User: The target is Glycoside hydrolase family 65 C-terminal domain-containing protein, from Bacteria.

Target sequence: MAPHVGRGGWTWYTGSAGWMYRFVVESLLGLRLEGNRLRIEPCLPADWKAFTVHYRFRETVYHIVVQLIPPASSDQRLSVDGHDEAGMAVQLVDDRLEHWVKVRVQAVSP

Starting minibinder: GEERIPIPLKGGRVVEFIIKKKSDDEYPVKIKEYTNGEPVIEVELNRPFTPEEIAELILKALKAQ

Co-folded model of the target and the binder:
Amino acid sequence: MAPHVGRGGWTWYTGSAGWMYRFVVESLLGLRLEGNRLRIEPCLPADWKAFTVHYRFRETVYHIVVQLIPPASSDQRLSVDGHDEAGMAVQLVDDRLEHWVKVRVQAVSP
Amino acid sequence: GEERIPIPLKGGRVVEFIIKKKSDDEYPVKIKEYTNGEPVIEVELNRPFTPEEIAELILKALKAQ
Repeated sequence: MAPHVGRGGWTWYTGSAGWMYRFVVESLLGLRLEGNRLRIEPCLPADWKAFTVHYRFRETVYHIVVQLIPPASSDQRLSVDGHDEAGMAVQLVDDRLEHWVKVRVQAVSP
Repeated sequence: GEERIPIPLKGGRVVEFIIKKKSDDEYPVKIKEYTNGEPVIEVELNRPFTPEEIAELILKALKAQ
């Protein structure tokens, strides 16, 4: 049924990586998708306080709750399903489940 | 009522601002981004926005094209 598609063409297309798919929300909320890692680095003032992002990665949904903390605080952290991560990024997997991400990140300094 | 402002982008993407007037300076906002008709991102903002702030949000979406 499906026509034969040359793998060399597919590999070249994905391997050239010159075409970055940018979400409008990425520039607004500081969400950056780098391969299968989602970096969460908003540049927002403290009066936004918090926001929630429901991010669909293939057939898996990540519910991301972001809390802005004072610029002087060093208590930045990110957890996935209650488990702290080493950095401010989520390794995305397509396990067809739902995941909860809690992020504490510094607001922009005045 | 509720106003929905779709902003079509290149590549079959659409950003939809869902804005409800609560009062003259209080507009709750939700943002949805779609690719080829399927929702990819939904954002719930935990504060209402002024009309000026909403105009700024929409301008950022237009510049992202």

Model: However plausible they seem, all the structures and binding effects here are computed, not measured.

User: The binder's Glu33, in strand 3, touches target Phe23 and hydrogen-bonds to the backbone of Val24 and Val25. What does E33V do?

Model: This mutant comes out behind in the prediction, with no reliable placement on the target. Valine's side chain cannot accept hydrogen bonds, so it probably leaves those backbone groups without a partner.

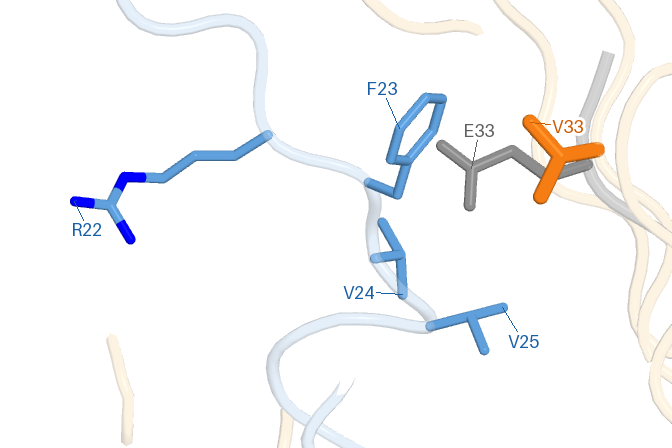
E33V is shown near target Phe23, Val24 and Val25, with the old side chain gray, the new one orange and the target's residues blue. Here and below, any dashes link polar atoms that lie close in one sampled model; only those that persist from model to model count as bonds in the text.

User: Binder Arg13, in strand 2, rests against target Tyr21. How does R13L fare?

Model: It comes out about level in the prediction, so the starting design remains the running best. Leucine only grazes target Arg22 and Val24, which suggests that the contact with Tyr21 is dispensable.

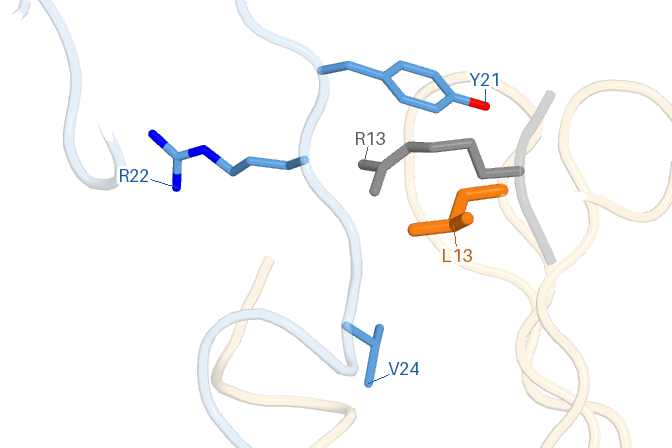
R13L is shown with target Tyr21, Arg22 and Val24.

User: E33R+E44M changes Glu33 along with the binder's Glu44, in strand 4, which makes a backbone hydrogen bond with target Thr52. What happens?

Model: The prediction puts the pair far behind, and its position on the target is uncertain. Methionine could still make a backbone bond, whereas arginine cannot replace glutamate as an acceptor. That points toward position 33, though the two effects are not separated.

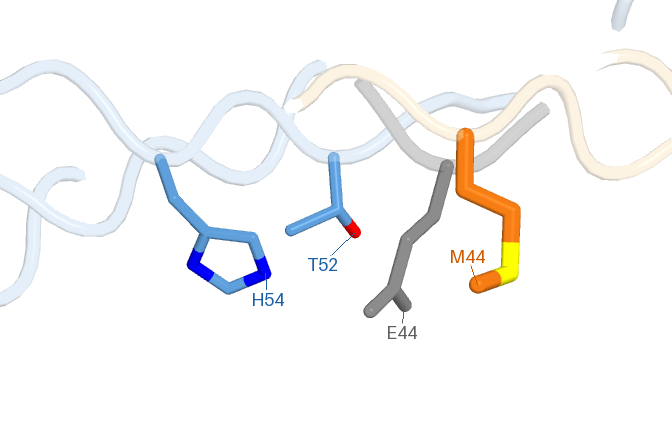
E44M is shown with target Thr52 and His54.

User: And E33K+L45G? The binder's Leu45, in strand 4, lies against target Trp48.

Model: This mutant comes out far behind in the prediction, without a dependable pose. Lysine reverses the charge at 33, while glycine removes a hydrophobic side chain and may loosen the strand. Either could be responsible.

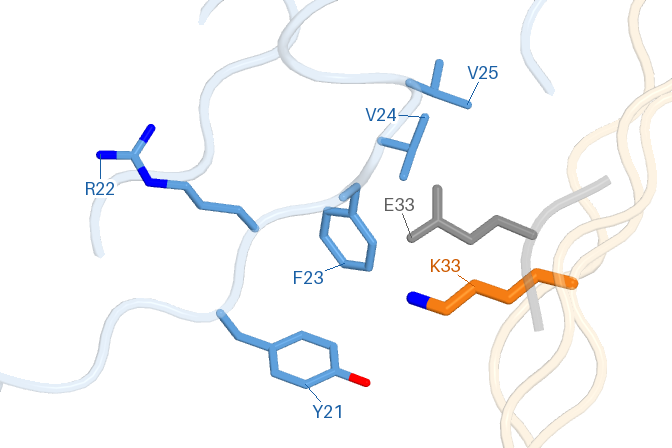
E33K is shown with target residues Tyr21 through Val25.

User: What about L45F, at that same contact with target Trp48?

Model: It comes out far ahead in the prediction and becomes the running best. Phe45 reaches target Leu29 and Phe51 as well as Trp48, and binder Arg47 gains a salt bridge with target Asp47. The larger aromatic side chain probably fills this hydrophobic patch more completely than leucine does.

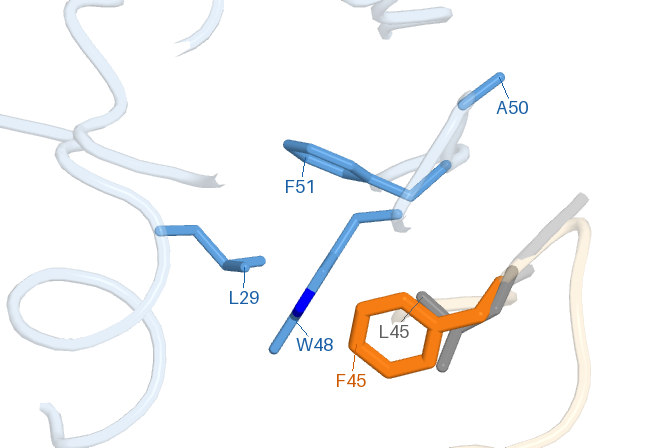
L45F is shown with target Leu29, Trp48, Ala50 and Phe51.

User: With Phe45 in place, the binder's Glu33 still touches target Phe23. How does E33K do alone?

Model: Far behind the running best is where it comes out in the prediction, with no trustworthy pose. Here the lysine alone is enough to cause the setback. The backbone NH groups at the start of the target's helix likely suit a negative acceptor much better than a positive amine.

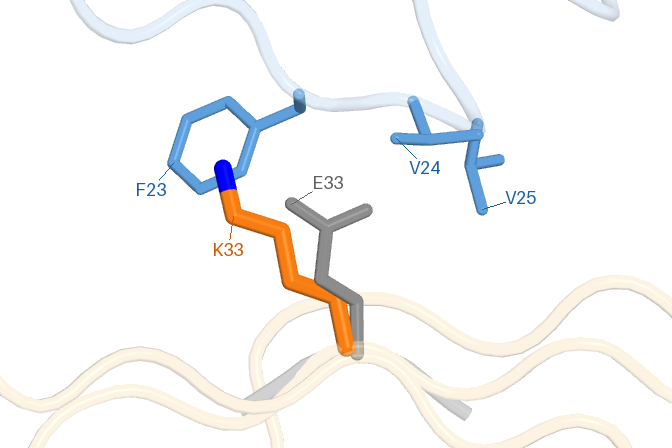
E33K is shown with target Phe23, Val24 and Val25.

User: In binder strand 4, Glu38 brushes target Arg56, while Glu42 lies against target His54 and bonds to it through the backbone. What comes of E38D+E42Y?

Model: The pair comes out behind in the prediction. Asp38 and Tyr42 keep the same contacts, but the salt bridge from binder Arg47 to target Asp47 disappears. The local contacts don't explain the result, and neither mutation can be singled out.

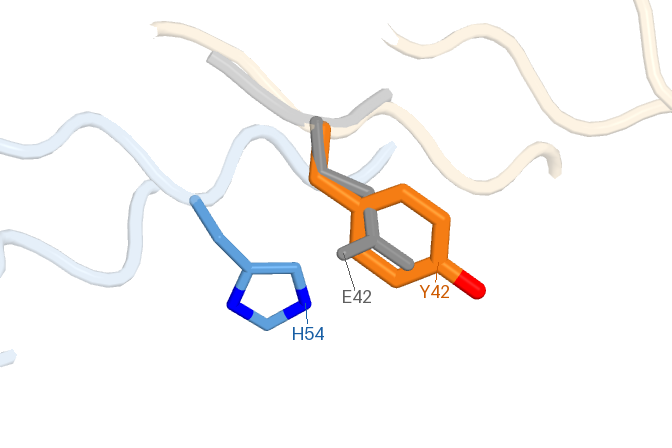
E42Y is shown with target His54.

User: Binder Phe45 sits among target Leu29, Trp48 and Phe51. What is the effect of F45A?

Model: In the prediction it comes out far behind, and the binder has no convincing placement. A methyl group presumably leaves most of the hydrophobic patch uncovered.

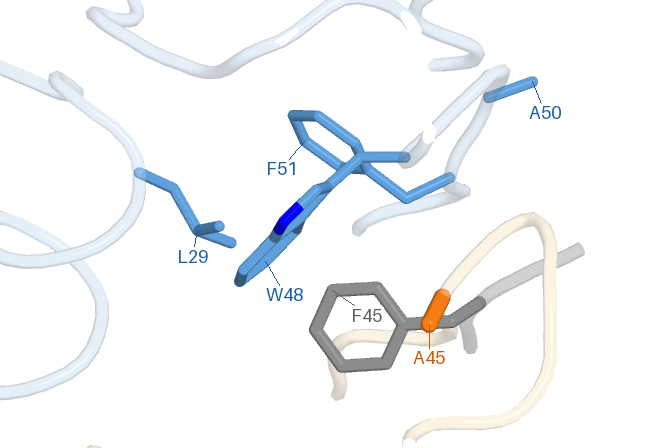
F45A is shown with target Leu29, Trp48, Ala50 and Phe51.

User: The binder's Asn46, in the loop after strand 4, touches target Ala50 and shares a backbone hydrogen bond with it. How about N46A?

Model: That mutant comes out ahead in the prediction, so the running best now carries L45F+N46A. Alanine keeps both interactions with Ala50. Elsewhere, binder Leu9 and Glu33 gain contact with target Val24, and binder Arg47 settles against target Asp47. The asparagine's amide appears unnecessary, and dropping it may let the binder seat better, although the unchanged local contacts don't show why.

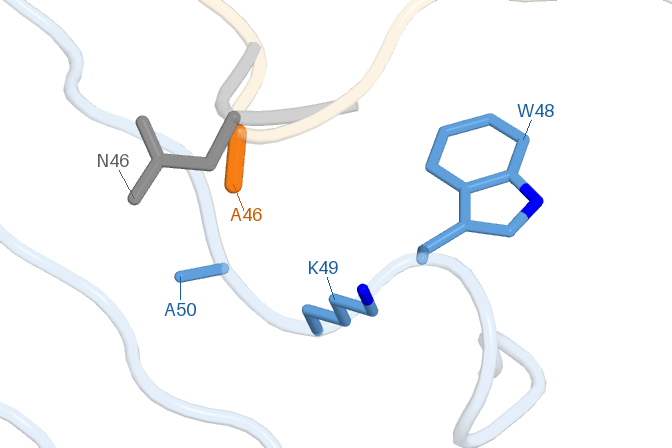
N46A is shown with target Trp48, Lys49 and Ala50.

User: Binder Ile41, in strand 4, contacts target Phe23, Val25 and Tyr55. What does I41V change?

Model: The predicted outcome is about level, and isoleucine stays. Valine retains only the Val25 contact, and binder Arg13 loses a hydrogen bond to the backbone of target Arg22. A slightly smaller branched hydrophobic residue seems to be enough here.

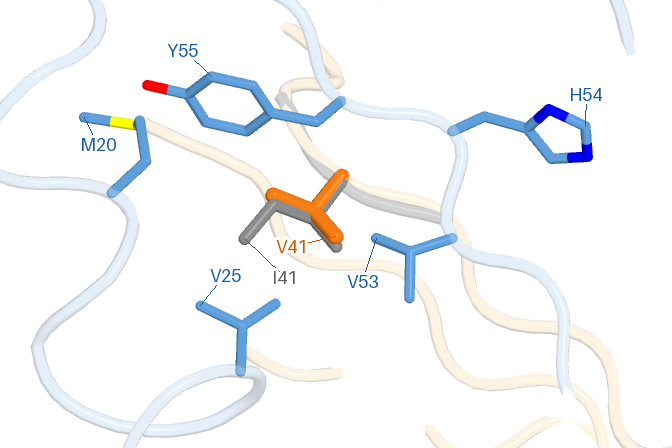
I41V is shown with target Met20, Val25, Val53, His54 and Tyr55.

User: What does F45A do now that the binder has Ala46, again replacing the ring that meets target Leu29, Trp48 and Phe51?

Model: Once more it comes out far behind in the prediction. Ala45 only skims target Ala50 and Phe51. Binder Val43 also loses target Val25, and Arg13 loses its bond to target Arg22, so the ring may steady the interface beyond its own patch.

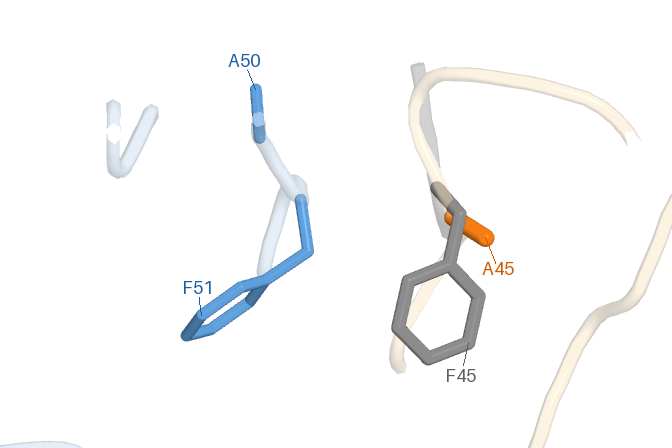
F45A is shown with target Ala50 and Phe51.

User: Binder Lys10, in strand 1, leans on target Tyr21. Glu33 touches target Phe23 and Val24 and bonds to the backbone of Val24 and Val25. How does K10L+E33W fare?

Model: It comes out far behind in the prediction, and the binder shifts. Trp33 contacts target Tyr21, Val24 and Val25 without the hydrogen bonds, while Leu10 just grazes target Ala17. Binder Leu9 moves from Val24 to Ala17, Val40 leaves target Phe23, and Arg13 loses its bond to target Arg22. Losing the glutamate is a likely cause, given the other mutants at 33, but K10L may contribute.

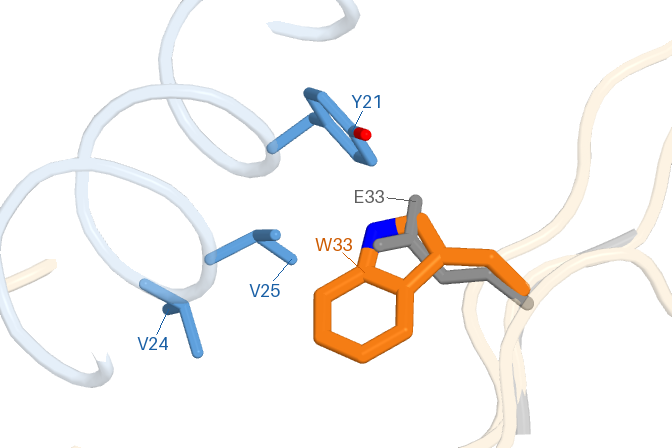
E33W is shown with target Tyr21, Val24 and Val25.

User: In the running best, binder Arg13 touches target Tyr21 and hydrogen-bonds to the backbone of Arg22. What about R13Y?

Model: The two come out roughly even in the prediction, so arginine is kept. Tyrosine holds on to Tyr21 without the hydrogen bond, and binder Glu33 loses contact with target Val24. As with leucine, the result suggests a tolerant position.

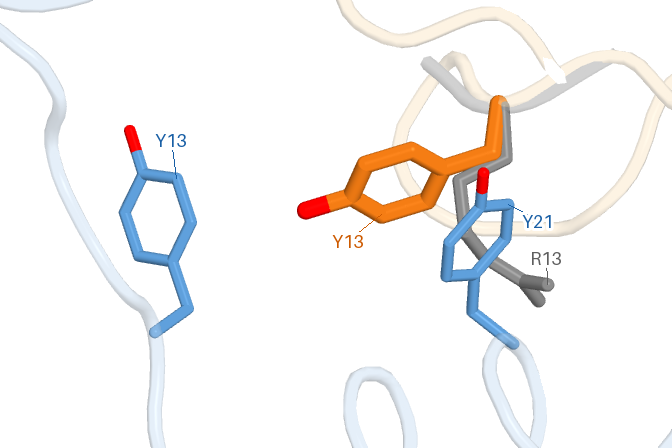
The binder's R13Y is shown with the target's own Tyr13 and Tyr21.

User: K10S+V40A replaces binder Lys10, which meets target Tyr21, and Val40 in strand 4, which touches target Phe23 and makes a backbone bond with Arg56. What is the result?

Model: This mutant comes out about level in the prediction and is not carried forward. Ser10 has no lasting contact with the target, while Ala40 keeps both of valine's interactions. Lysine's contact seems expendable, and position 40 may work mainly through its backbone.

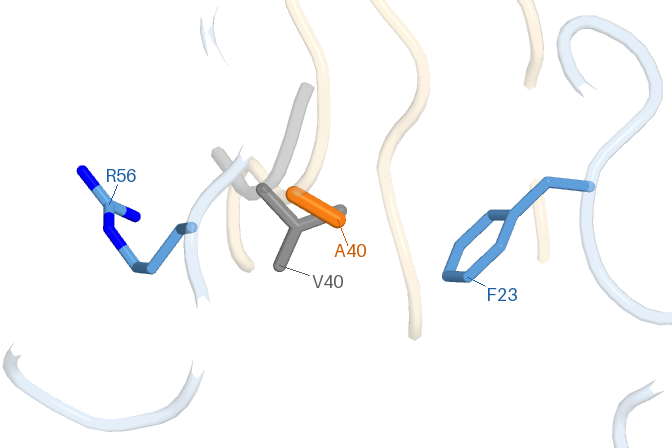
V40A is shown with target Phe23 and Arg56.

User: Binder Val15, in strand 2, starts out against target Val24 but has no steady contact in the running best. What does V15F do?

Model: The prediction has it coming out far behind. Phe15 reaches target Tyr21, Val24 and Val25, but the pose moves. Binder Ile7 picks up target Ala17, Leu9 trades Val24 for Tyr21, and Glu33 leaves target Phe23 and bonds to Tyr21. Arg13 also loses its bond to target Arg22. The ring probably wedges the binder out of its earlier fit, despite the added contacts.

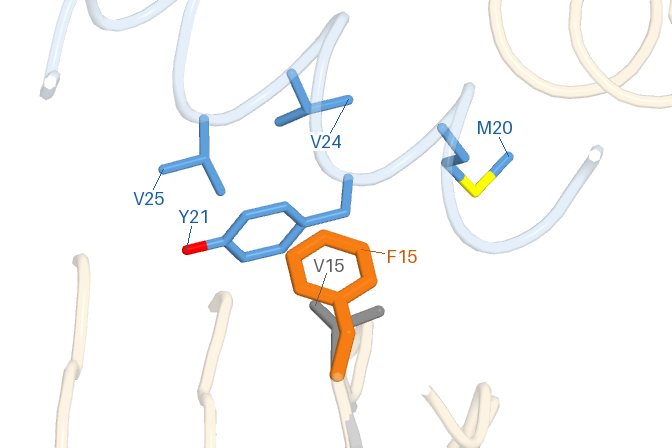
V15F is shown with target Met20, Tyr21, Val24 and Val25.

User: Binder Thr35, in strand 3, only brushes target Phe23, and Pro39, in strand 4, does the same with target Arg56. How does T35F+P39L do?

Model: Together they come out ahead in the prediction and join the running best. Phe35 lies against target Gly9 and Phe23, while Leu39 still makes only glancing contact with Arg56. The ring may add useful hydrophobic cover, and replacing proline may ease the strand's geometry, but neither mutation is tested alone.

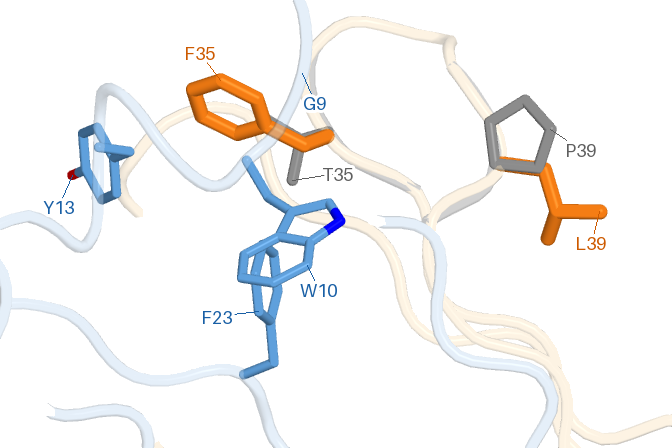
T35F+P39L is shown with target Gly9, Trp10, Tyr13 and Phe23.

User: Which design is best overall?

Model: The one carrying T35F+P39L+L45F+N46A. It comes out far ahead of the start in the prediction, with a confidently modelled interface.

Final sequence: GEERIPIPLKGGRVVEFIIKKKSDDEYPVKIKEYFNGELVIEVEFARPFTPEEIAELILKALKAQ

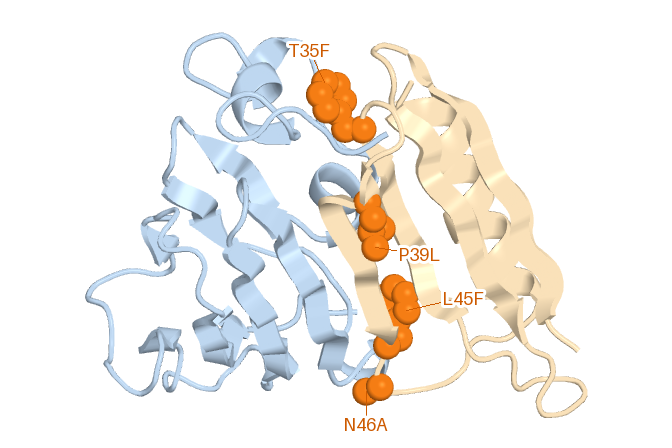
The whole final complex is shown with the target pale blue, the binder pale orange and the side chains that differ from the start as orange spheres.

User: What does this target want from a binder?

Model: The predictions favor a strand paired with the target's Ala50 to Arg56 stretch, through backbone bonds from binder positions 40, 42, 44 and 46. Between these, hydrophobic side chains at 41 and 43 cover target Val25 and its neighbours, and binder Leu57 meets target Leu28 and Trp48.

The clearest preferences are a large aromatic residue at binder position 45, against target Trp48 and Phe51, and glutamate at 33, accepting hydrogen bonds from the backbone of target Val24 and Val25. Alanine is favored over asparagine at 46, and Phe35 with Leu39 is favored as a pair. Binder positions 10, 13, 40 and 41 allow some variation.

The predictions argue against a tiny side chain at 45, a positive or hydrophobic one at 33, a bulky ring at 15, and the combination of Asp38 with Tyr42.